Antibody Fv variants against a Bacillales beta-lactamase-related domain-containing protein

Target, a beta-lactamase-related domain-containing protein from Bacillales: MATCSTWMYKGISPSVFRALQQVGRRQGFAIPNTASGKFTISVVSMNVGFQYAWDTNAQTLLLQCDNKPMLLGCGTIKSFADKIIAESGGKPG

Starting Fv, with heavy (HC) and light (LC) chains each numbered sequentially: VH: QVQLVQSGAEVKKPGASVKVSCKASGYLPILDAYNWMRQAPGQGLEWMGWIIRFFRLPKYADKFQGRVTFTLDTSISTAYMELSRLRSDDTAVYYCARFPDEKQPEDYWGQGTLVTVSS VL: DVVMTQSPLSLPVTLGQPASISCRSSQSLLDSNGNTYLHWYLQKPGQSPQLLIYKASNRYSGVPDRFSGSGSGTDFTLKISRVEAEDVGVYYCMQNVQDPFTFGQGTKLEIK

Co-folded model of the target and the binder:
Amino acid sequence: MATCSTWMYKGISPSVFRALQQVGRRQGFAIPNTASGKFTISVVSMNVGFQYAWDTNAQTLLLQCDNKPMLLGCGTIKSFADKIIAESGGKPG
Amino acid sequence: QVQLVQSGAEVKKPGASVKVSCKASGYLPILDAYNWMRQAPGQGLEWMGWIIRFFRLPKYADKFQGRVTFTLDTSISTAYMELSRLRSDDTAVYYCARFPDEKQPEDYWGQGTLVTVSS
Amino acid sequence: DVVMTQSPLSLPVTLGQPASISCRSSQSLLDSNGNTYLHWYLQKPGQSPQLLIYKASNRYSGVPDRFSGSGSGTDFTLKISRVEAEDVGVYYCMQNVQDPFTFGQGTKLEIK
Repeated sequence: MATCSTWMYKGISPSVFRALQQVGRRQGFAIPNTASGKFTISVVSMNVGFQYAWDTNAQTLLLQCDNKPMLLGCGTIKSFADKIIAESGGKPG
Repeated sequence: QVQLVQSGAEVKKPGASVKVSCKASGYLPILDAYNWMRQAPGQGLEWMGWIIRFFRLPKYADKFQGRVTFTLDTSISTAYMELSRLRSDDTAVYYCARFPDEKQPEDYWGQGTLVTVSS
Repeated sequence: DVVMTQSPLSLPVTLGQPASISCRSSQSLLDSNGNTYLHWYLQKPGQSPQLLIYKASNRYSGVPDRFSGSGSGTDFTLKISRVEAEDVGVYYCMQNVQDPFTFGQGTKLEIK
């Protein structure tokens, strides 16, 4: 199974998390309104699955791609995640 | 709403190359792909491949591998399809399109670009 | 490759009468999430294809309710309850569950 390392992001305040959810909706995916969970991104009928854990006190978000097509490498998926986090006001860890 | 506007008709000689453009107006999600198809006169539709916008990652149908190249110019929201070593059976209308996917049903097609390959 | 086979290939219909078009795929079009990526298009004379039905049975925005799609797995049907003059053209089924994405041969609907 092709999976990736866990990535940590900083500065994930409630307003940043809400912005992240908004950015996701614009890109066609929905991040649950919970401190932890799973979501899937569709890319040309391919699915990329994620799980996350948001520590609201530390304002950190752990994100892991746990399902991906072989065509998409982990570094490529991370570049997308980094972009979406940055657009929402977060920082890489 | 999105419109896909393609470049105009072209006439080429066998052995030449052609580059067709497809400009998007309006918003396309960055994980969307441009799909490329062709349709020979009086024939059905044939998928040539796709390119994913954000990743600039193309996928080519095996039949076209080695002769086709998909590229993007994101500064002007434009995708390109270049087909090389043209032959007479490449005469077709070429289309760019976005297809329905799991969470977005939107389907957009360009108006088509006639490429005629003749001696 | 997933082969998409339509029948009939030529469909003359009297105005106001129903029409039915069949599409059979060589492999199941059901993805791992339970979605069926089978779509129906109409290409009117001189125009680009336009989407009618997506994911087997969902009517696309702006498509009249006389169009309906059904089927699952490998056997699919497009129905027109009452054919109108504007329905003339070539109908294609298409799958985008796996590459290469493939179209049926087309069904030419004509008013007789």

All structures and effects described here are computed predictions, and none has been confirmed by experiment.

1. HC F54E with HC F55S ranks far lower than the starting design, which is the first reference. In that reference, HC Phe54 of CDR-H2 lies against target Ser79, Phe80 and Lys83, while HC Phe55 covers target Leu72, Thr76 and Phe80. The new design cannot be placed reliably, so its contacts are unknown. A carboxylate and a small hydroxyl are probably poor substitutes for rings that bury nonpolar surface along this target helix.

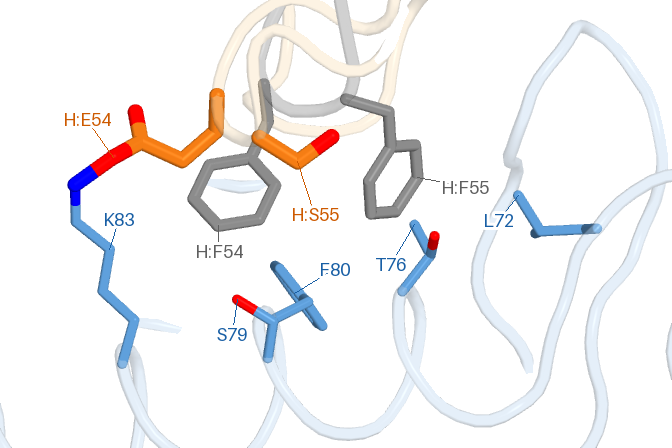
HC F54E and F55S beside target Leu72, Thr76, Ser79, Phe80 and Lys83, with old side chains gray, new ones orange and target residues blue. These views use one predicted model apiece and draw its polar contacts as dashes; the description keeps to bonds found in a majority of the models.

2. With HC I30S and HC I52V, the modelled interface deteriorates. HC Ile30 in CDR-H1 makes a backbone hydrogen bond to target Gln27 and rests against Gln27, Phe80 and Lys83. HC Ile52 in CDR-H2 meets target Val43 and Val44. No dependable pose emerges after the change. Both replacements remove nonpolar bulk, which may loosen the fit, but their effects cannot be separated.

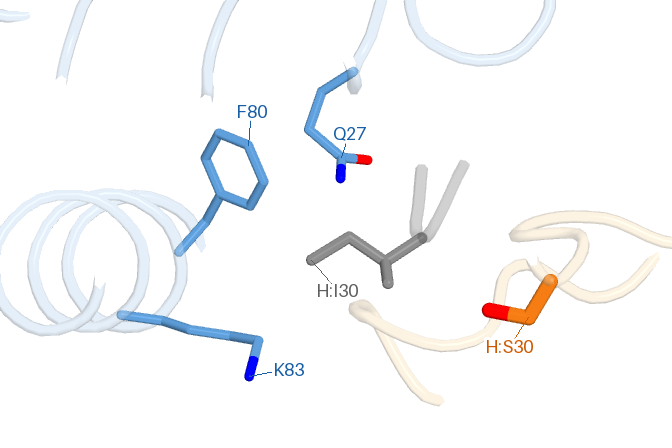
HC I30S, overlaid on the reference pose, with target Gln27, Phe80 and Lys83.

3. The design carrying HC P29L and HC K103W ranks much worse. In the reference, HC Pro29 of CDR-H1 touches target Gln27, and HC Lys103 of CDR-H3 touches target Gly28. The new arrangement is too uncertain to read. Losing proline could relax the loop's shape, and tryptophan could be too bulky for its site.

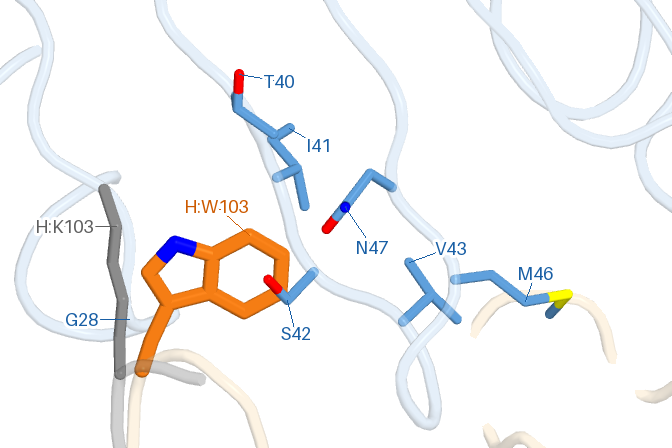
HC K103W, superposed on the reference pose, near target Gly28, Ile41, Ser42 and Val43.

4. HC I30L has a strongly positive predicted effect, and this design becomes the reference. Like isoleucine, HC Leu30 forms the backbone hydrogen bond to target Gln27 and sits against Gln27, Phe80 and Lys83, so the contacts alone do not explain the gain. Leucine has the same size but branches one carbon farther from the backbone, which may fit better between these helical target residues.

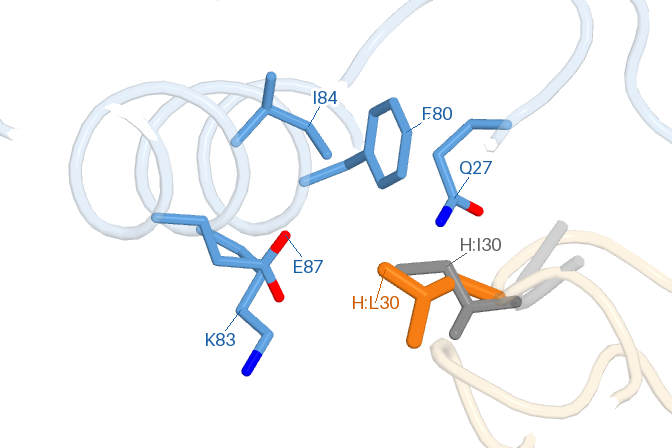
HC I30L among target Gln27, Phe80, Lys83, Ile84 and Glu87.

5. With HC F54Y, computed binding goes down sharply. HC Phe54 lies on target Ser79, Phe80 and Lys83, whereas the tyrosine design has no trustworthy placement. The only chemical difference is a hydroxyl at the ring tip, suggesting that the site lacks either room for it or a partner to satisfy it.

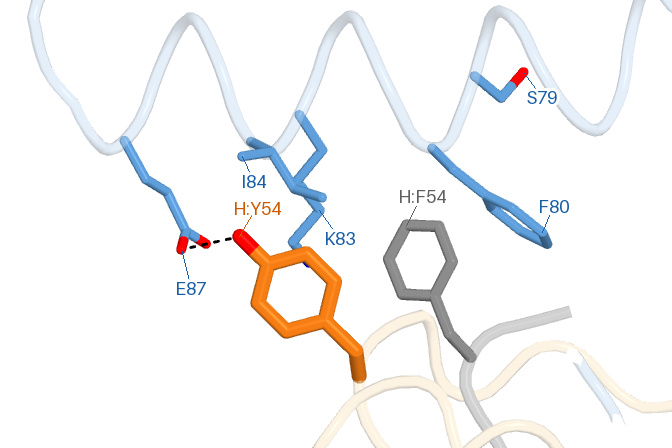
HC F54Y beside target Ser79, Phe80, Lys83, Ile84 and Glu87.

6. HC L30F ranks far lower. The leucine it replaces nestles against target Gln27, Phe80 and Lys83, and the prediction does not settle on a complex with phenylalanine there. Given the gap between leucine and isoleucine, the position appears sensitive to shape as well as hydrophobicity, and a rigid ring may be too large.

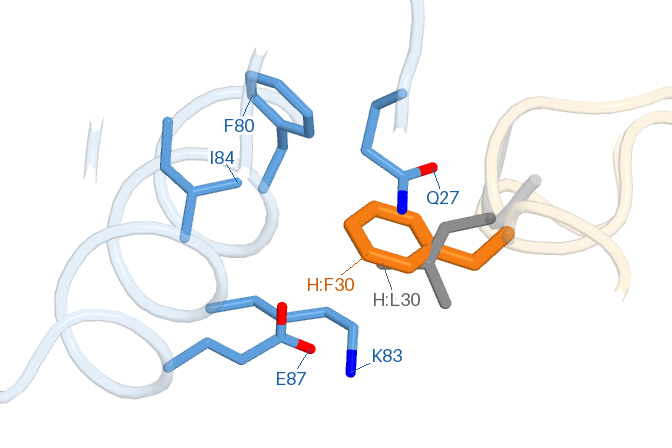
HC L30F with target Gln27, Phe80, Lys83, Ile84 and Glu87.

7. With LC D31T, the modelled interface improves, and the replacement is carried forward. Neither aspartate nor threonine at this CDR-L1 position keeps a consistent contact with the target. Elsewhere, HC Glu102 comes to rest against target Ser42. The benefit is presumably indirect, perhaps because removing a negative charge changes how CDR-H3 settles.

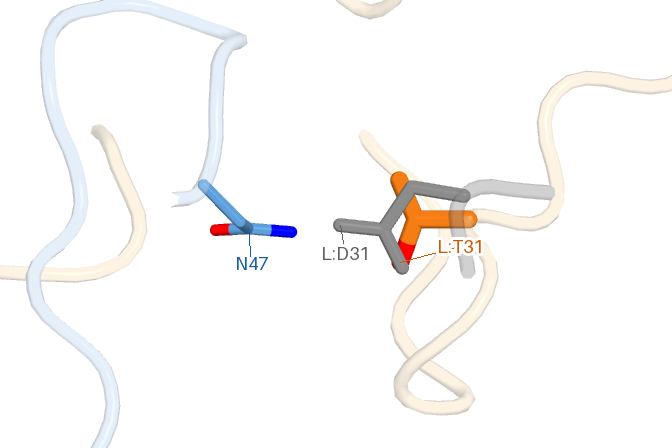
LC D31T shown with target Asn47.

8. HC K103A with HC Q104F ranks higher, and both join the reference. Beforehand, HC Lys103 touches target Gly28 and Ser42 and hydrogen-bonds to the Ser42 backbone, while HC Gln104 only grazes target Arg26. Afterwards, HC Ala103 keeps just the Gly28 contact, and HC Phe104 lies over target Gln27 and Gly28. Glycine leaves backbone accessible to a flat ring, which may outweigh the lost hydrogen bond, though this pair does not isolate either replacement.

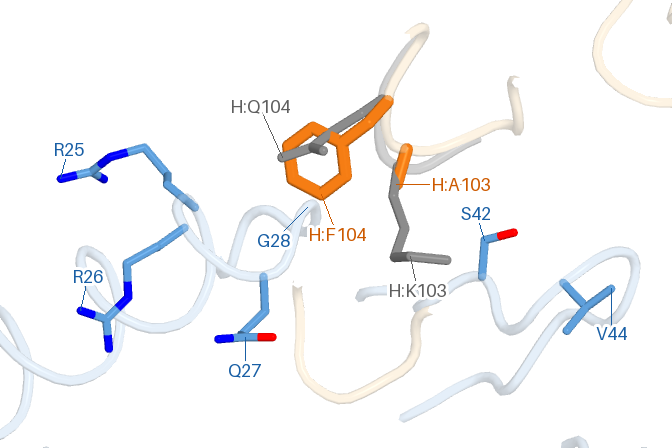
HC K103A and Q104F near target Arg26, Gln27, Gly28 and Ser42.

9. For HC F55V with LC F101Y, the predicted effect is strongly negative. HC Val55 still reaches target Thr76 but gives up the phenylalanine's contacts with target Leu72 and Phe80. In CDR-L3, LC Tyr101 merely brushes target Val44, against which LC Phe101 packs. HC Trp50 also loses target Leu71. Thinner hydrophobic packing is the likely cause, and either replacement could contribute.

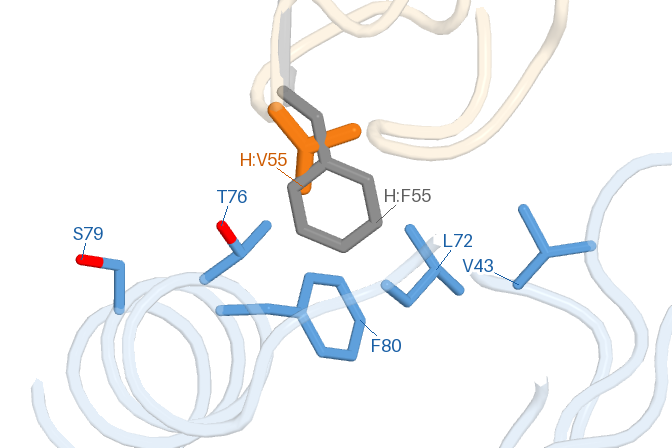
HC F55V with target Val43, Leu72, Thr76, Ser79 and Phe80.

10. Combining HC L30M and HC F55R gives a design that ranks far worse. HC Met30 retains leucine's partners and its backbone hydrogen bond. HC Arg55 trades packing against target Leu72, Thr76 and Phe80 for a hydrogen bond to target Ser79. The binder also shifts, separating HC Trp50 from target Met46, HC Ile52 from target Val43, and HC Phe54 from target Lys83. A charge on a largely nonpolar patch is a plausible cause, although a cost from methionine cannot be excluded.

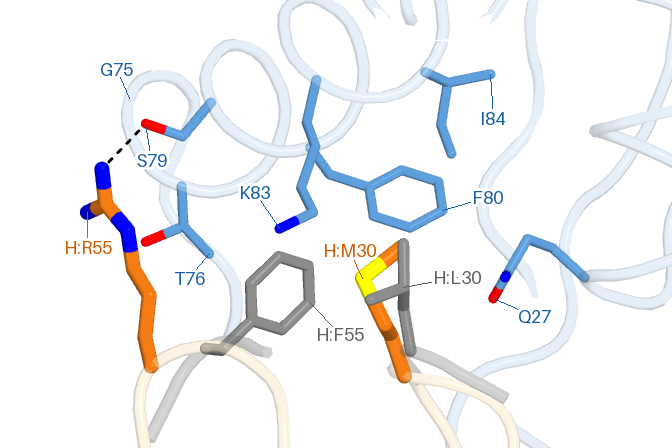
HC L30M and F55R near target Gln27, Thr76, Ser79, Phe80 and Lys83.

11. With HC I52L, computed binding goes down. HC Ile52 spans target Val43 and Val44, but leucine holds only Val43. New contacts appear between HC Leu31 and target Ile41 and between HC Phe55 and target Val43, without making up the difference. Isoleucine's particular shape seems better matched to the adjacent valines at the end of this target strand.

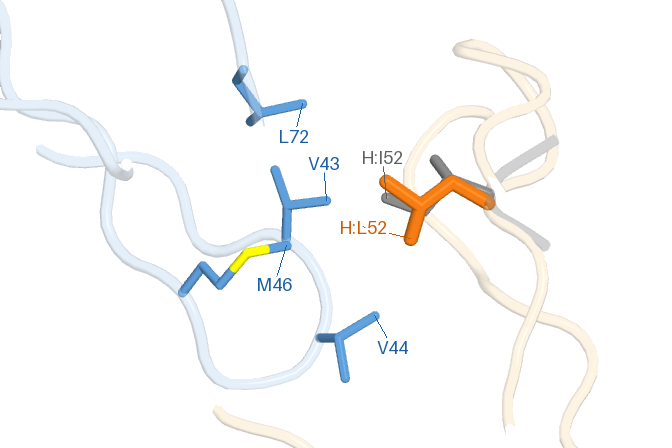
HC I52L beside target Val43, Val44, Met46 and Leu72.

12. HC D101S leaves the ranking essentially unchanged and is not carried forward. HC Asp101 in CDR-H3 only skims target Val44, and serine has no persistent target contact. The carboxylate therefore appears to contribute little to the modelled interface.

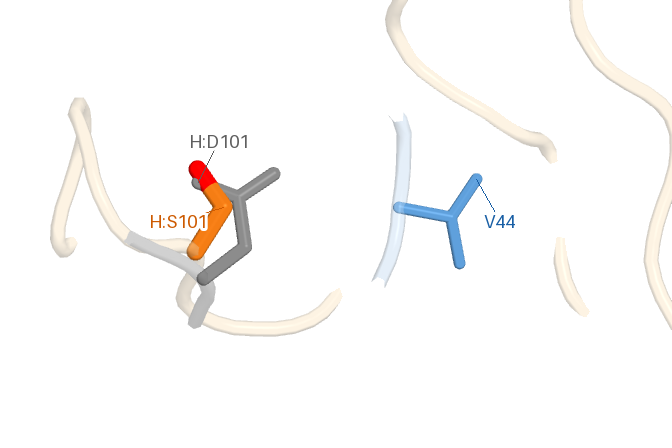
HC D101S shown with target Val44.

13. With HC L31M, the modelled interface deteriorates greatly. In the current reference, HC Leu31 of CDR-H1 leans on target Phe80. Methionine keeps that contact and also reaches target Val43, so the contacts do not account for the drop. Its flexible, unbranched chain may cost more to hold in place or support the loop less well.

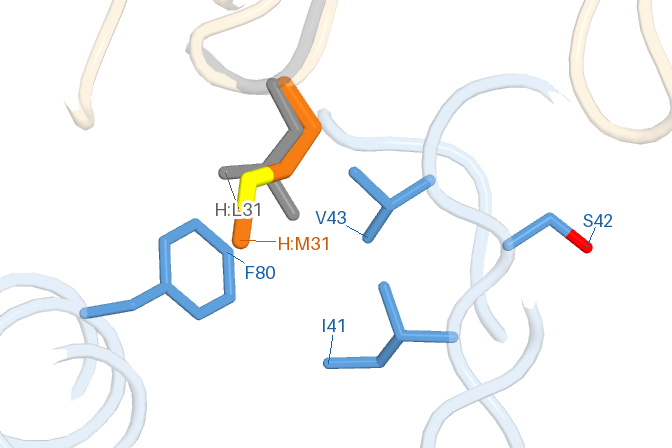
HC L31M among target Ile41, Ser42, Val43 and Phe80.

14. HC L30T with HC F55Q ranks much lower. In the reference, both positions touch target Phe80, with HC Leu30 also meeting target Gln27 and Lys83, and HC Phe55 meeting target Leu72 and Thr76. The new design yields no reliable binding geometry. More polar side chains probably cover the area around target Phe80 poorly, though the share of each is unknown.

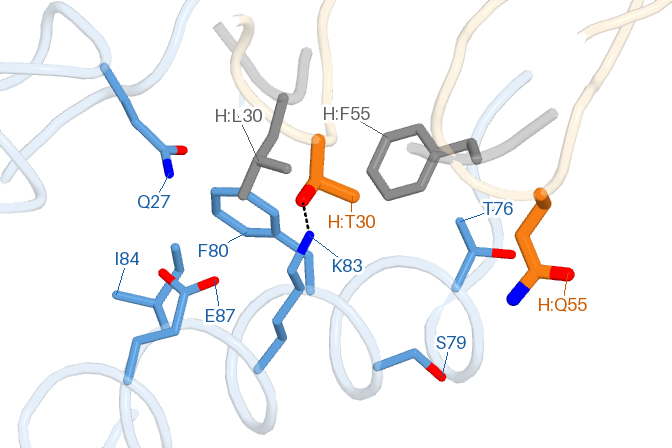
HC L30T and F55Q near target Gln27, Thr76, Ser79, Phe80 and Lys83.

15. For LC V97L, the predicted effect is about neutral, and the reference keeps valine. LC Val97 in CDR-L3 makes only glancing contact with target Ser45, while LC Leu97 forms a backbone hydrogen bond to it. Such a bond may simply replace one to water, leaving little net gain.

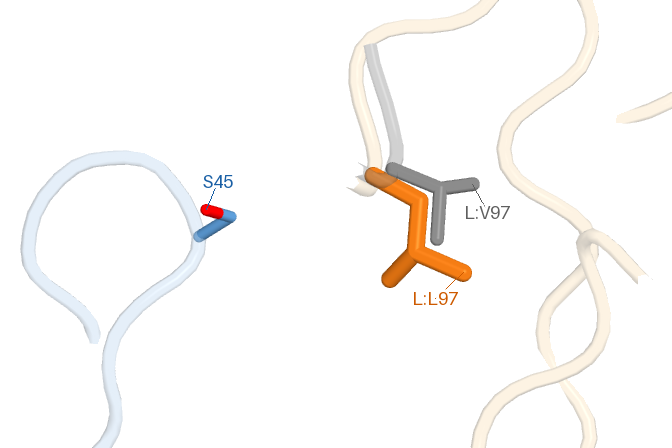
LC V97L beside target Ser45.

16. HC F104L ranks worse, so phenylalanine stays. HC Phe104 covers target Gln27 and Gly28, whereas leucine makes no lasting contact with the target. With HC Ala103 held constant, this comparison suggests that the ring itself is useful, probably because its broad face suits this surface better than a branched aliphatic chain does.

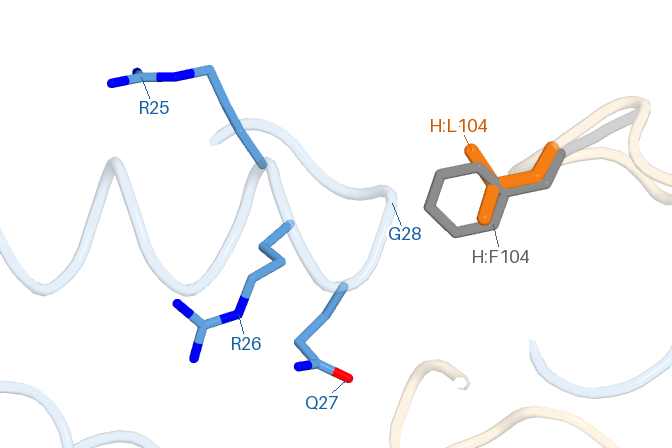
HC F104L with target Arg25, Arg26, Gln27 and Gly28.

The best overall is design 8, which carries HC I30L, HC K103A, HC Q104F and LC D31T. It ranks far higher than the start, and its interface is predicted with confidence.

Final sequence: VH: QVQLVQSGAEVKKPGASVKVSCKASGYLPLLDAYNWMRQAPGQGLEWMGWIIRFFRLPKYADKFQGRVTFTLDTSISTAYMELSRLRSDDTAVYYCARFPDEAFPEDYWGQGTLVTVSS VL: DVVMTQSPLSLPVTLGQPASISCRSSQSLLTSNGNTYLHWYLQKPGQSPQLLIYKASNRYSGVPDRFSGSGSGTDFTLKISRVEAEDVGVYYCMQNVQDPFTFGQGTKLEIK

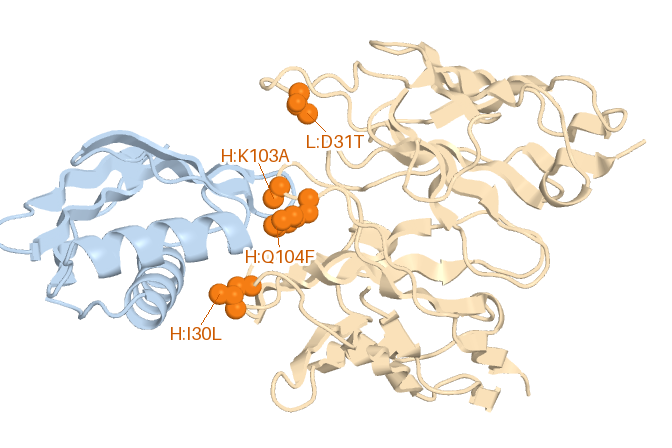
The whole final complex, with the target pale blue, the binder pale orange and side chains that differ from the start as orange spheres.

The predictions favor a closely fitted hydrophobic cover around target Phe80, supplied by HC Leu30, Leu31, Phe54 and Phe55. Shape matters: leucine ranks far above isoleucine or phenylalanine at HC 30 and far above methionine at HC 31, while phenylalanine ranks far above tyrosine at HC 54. Every design lacking HC Phe55 ranks far lower, although each also carries a second replacement.

Beside this core, the modelled interface prefers isoleucine at HC 52 against target Val43 and Val44. HC Trp50, HC Leu57 and LC Phe101 extend the nonpolar cover over target Val44, Met46 and Leu71, though none is varied alone. Target Gln27 hydrogen-bonds with HC Tyr27 and the HC Leu30 backbone, and the surface at target Gln27 and Gly28 favors an aromatic ring at HC 104, here next to a small HC Ala103. Threonine is preferred to aspartate at LC 31, apparently indirectly, while HC 101 and LC 97 tolerate the replacements tried. The predictions argue against polar, charged or shortened side chains around target Phe80, and against assuming that a conservative replacement is harmless or that an extra contact is a gain.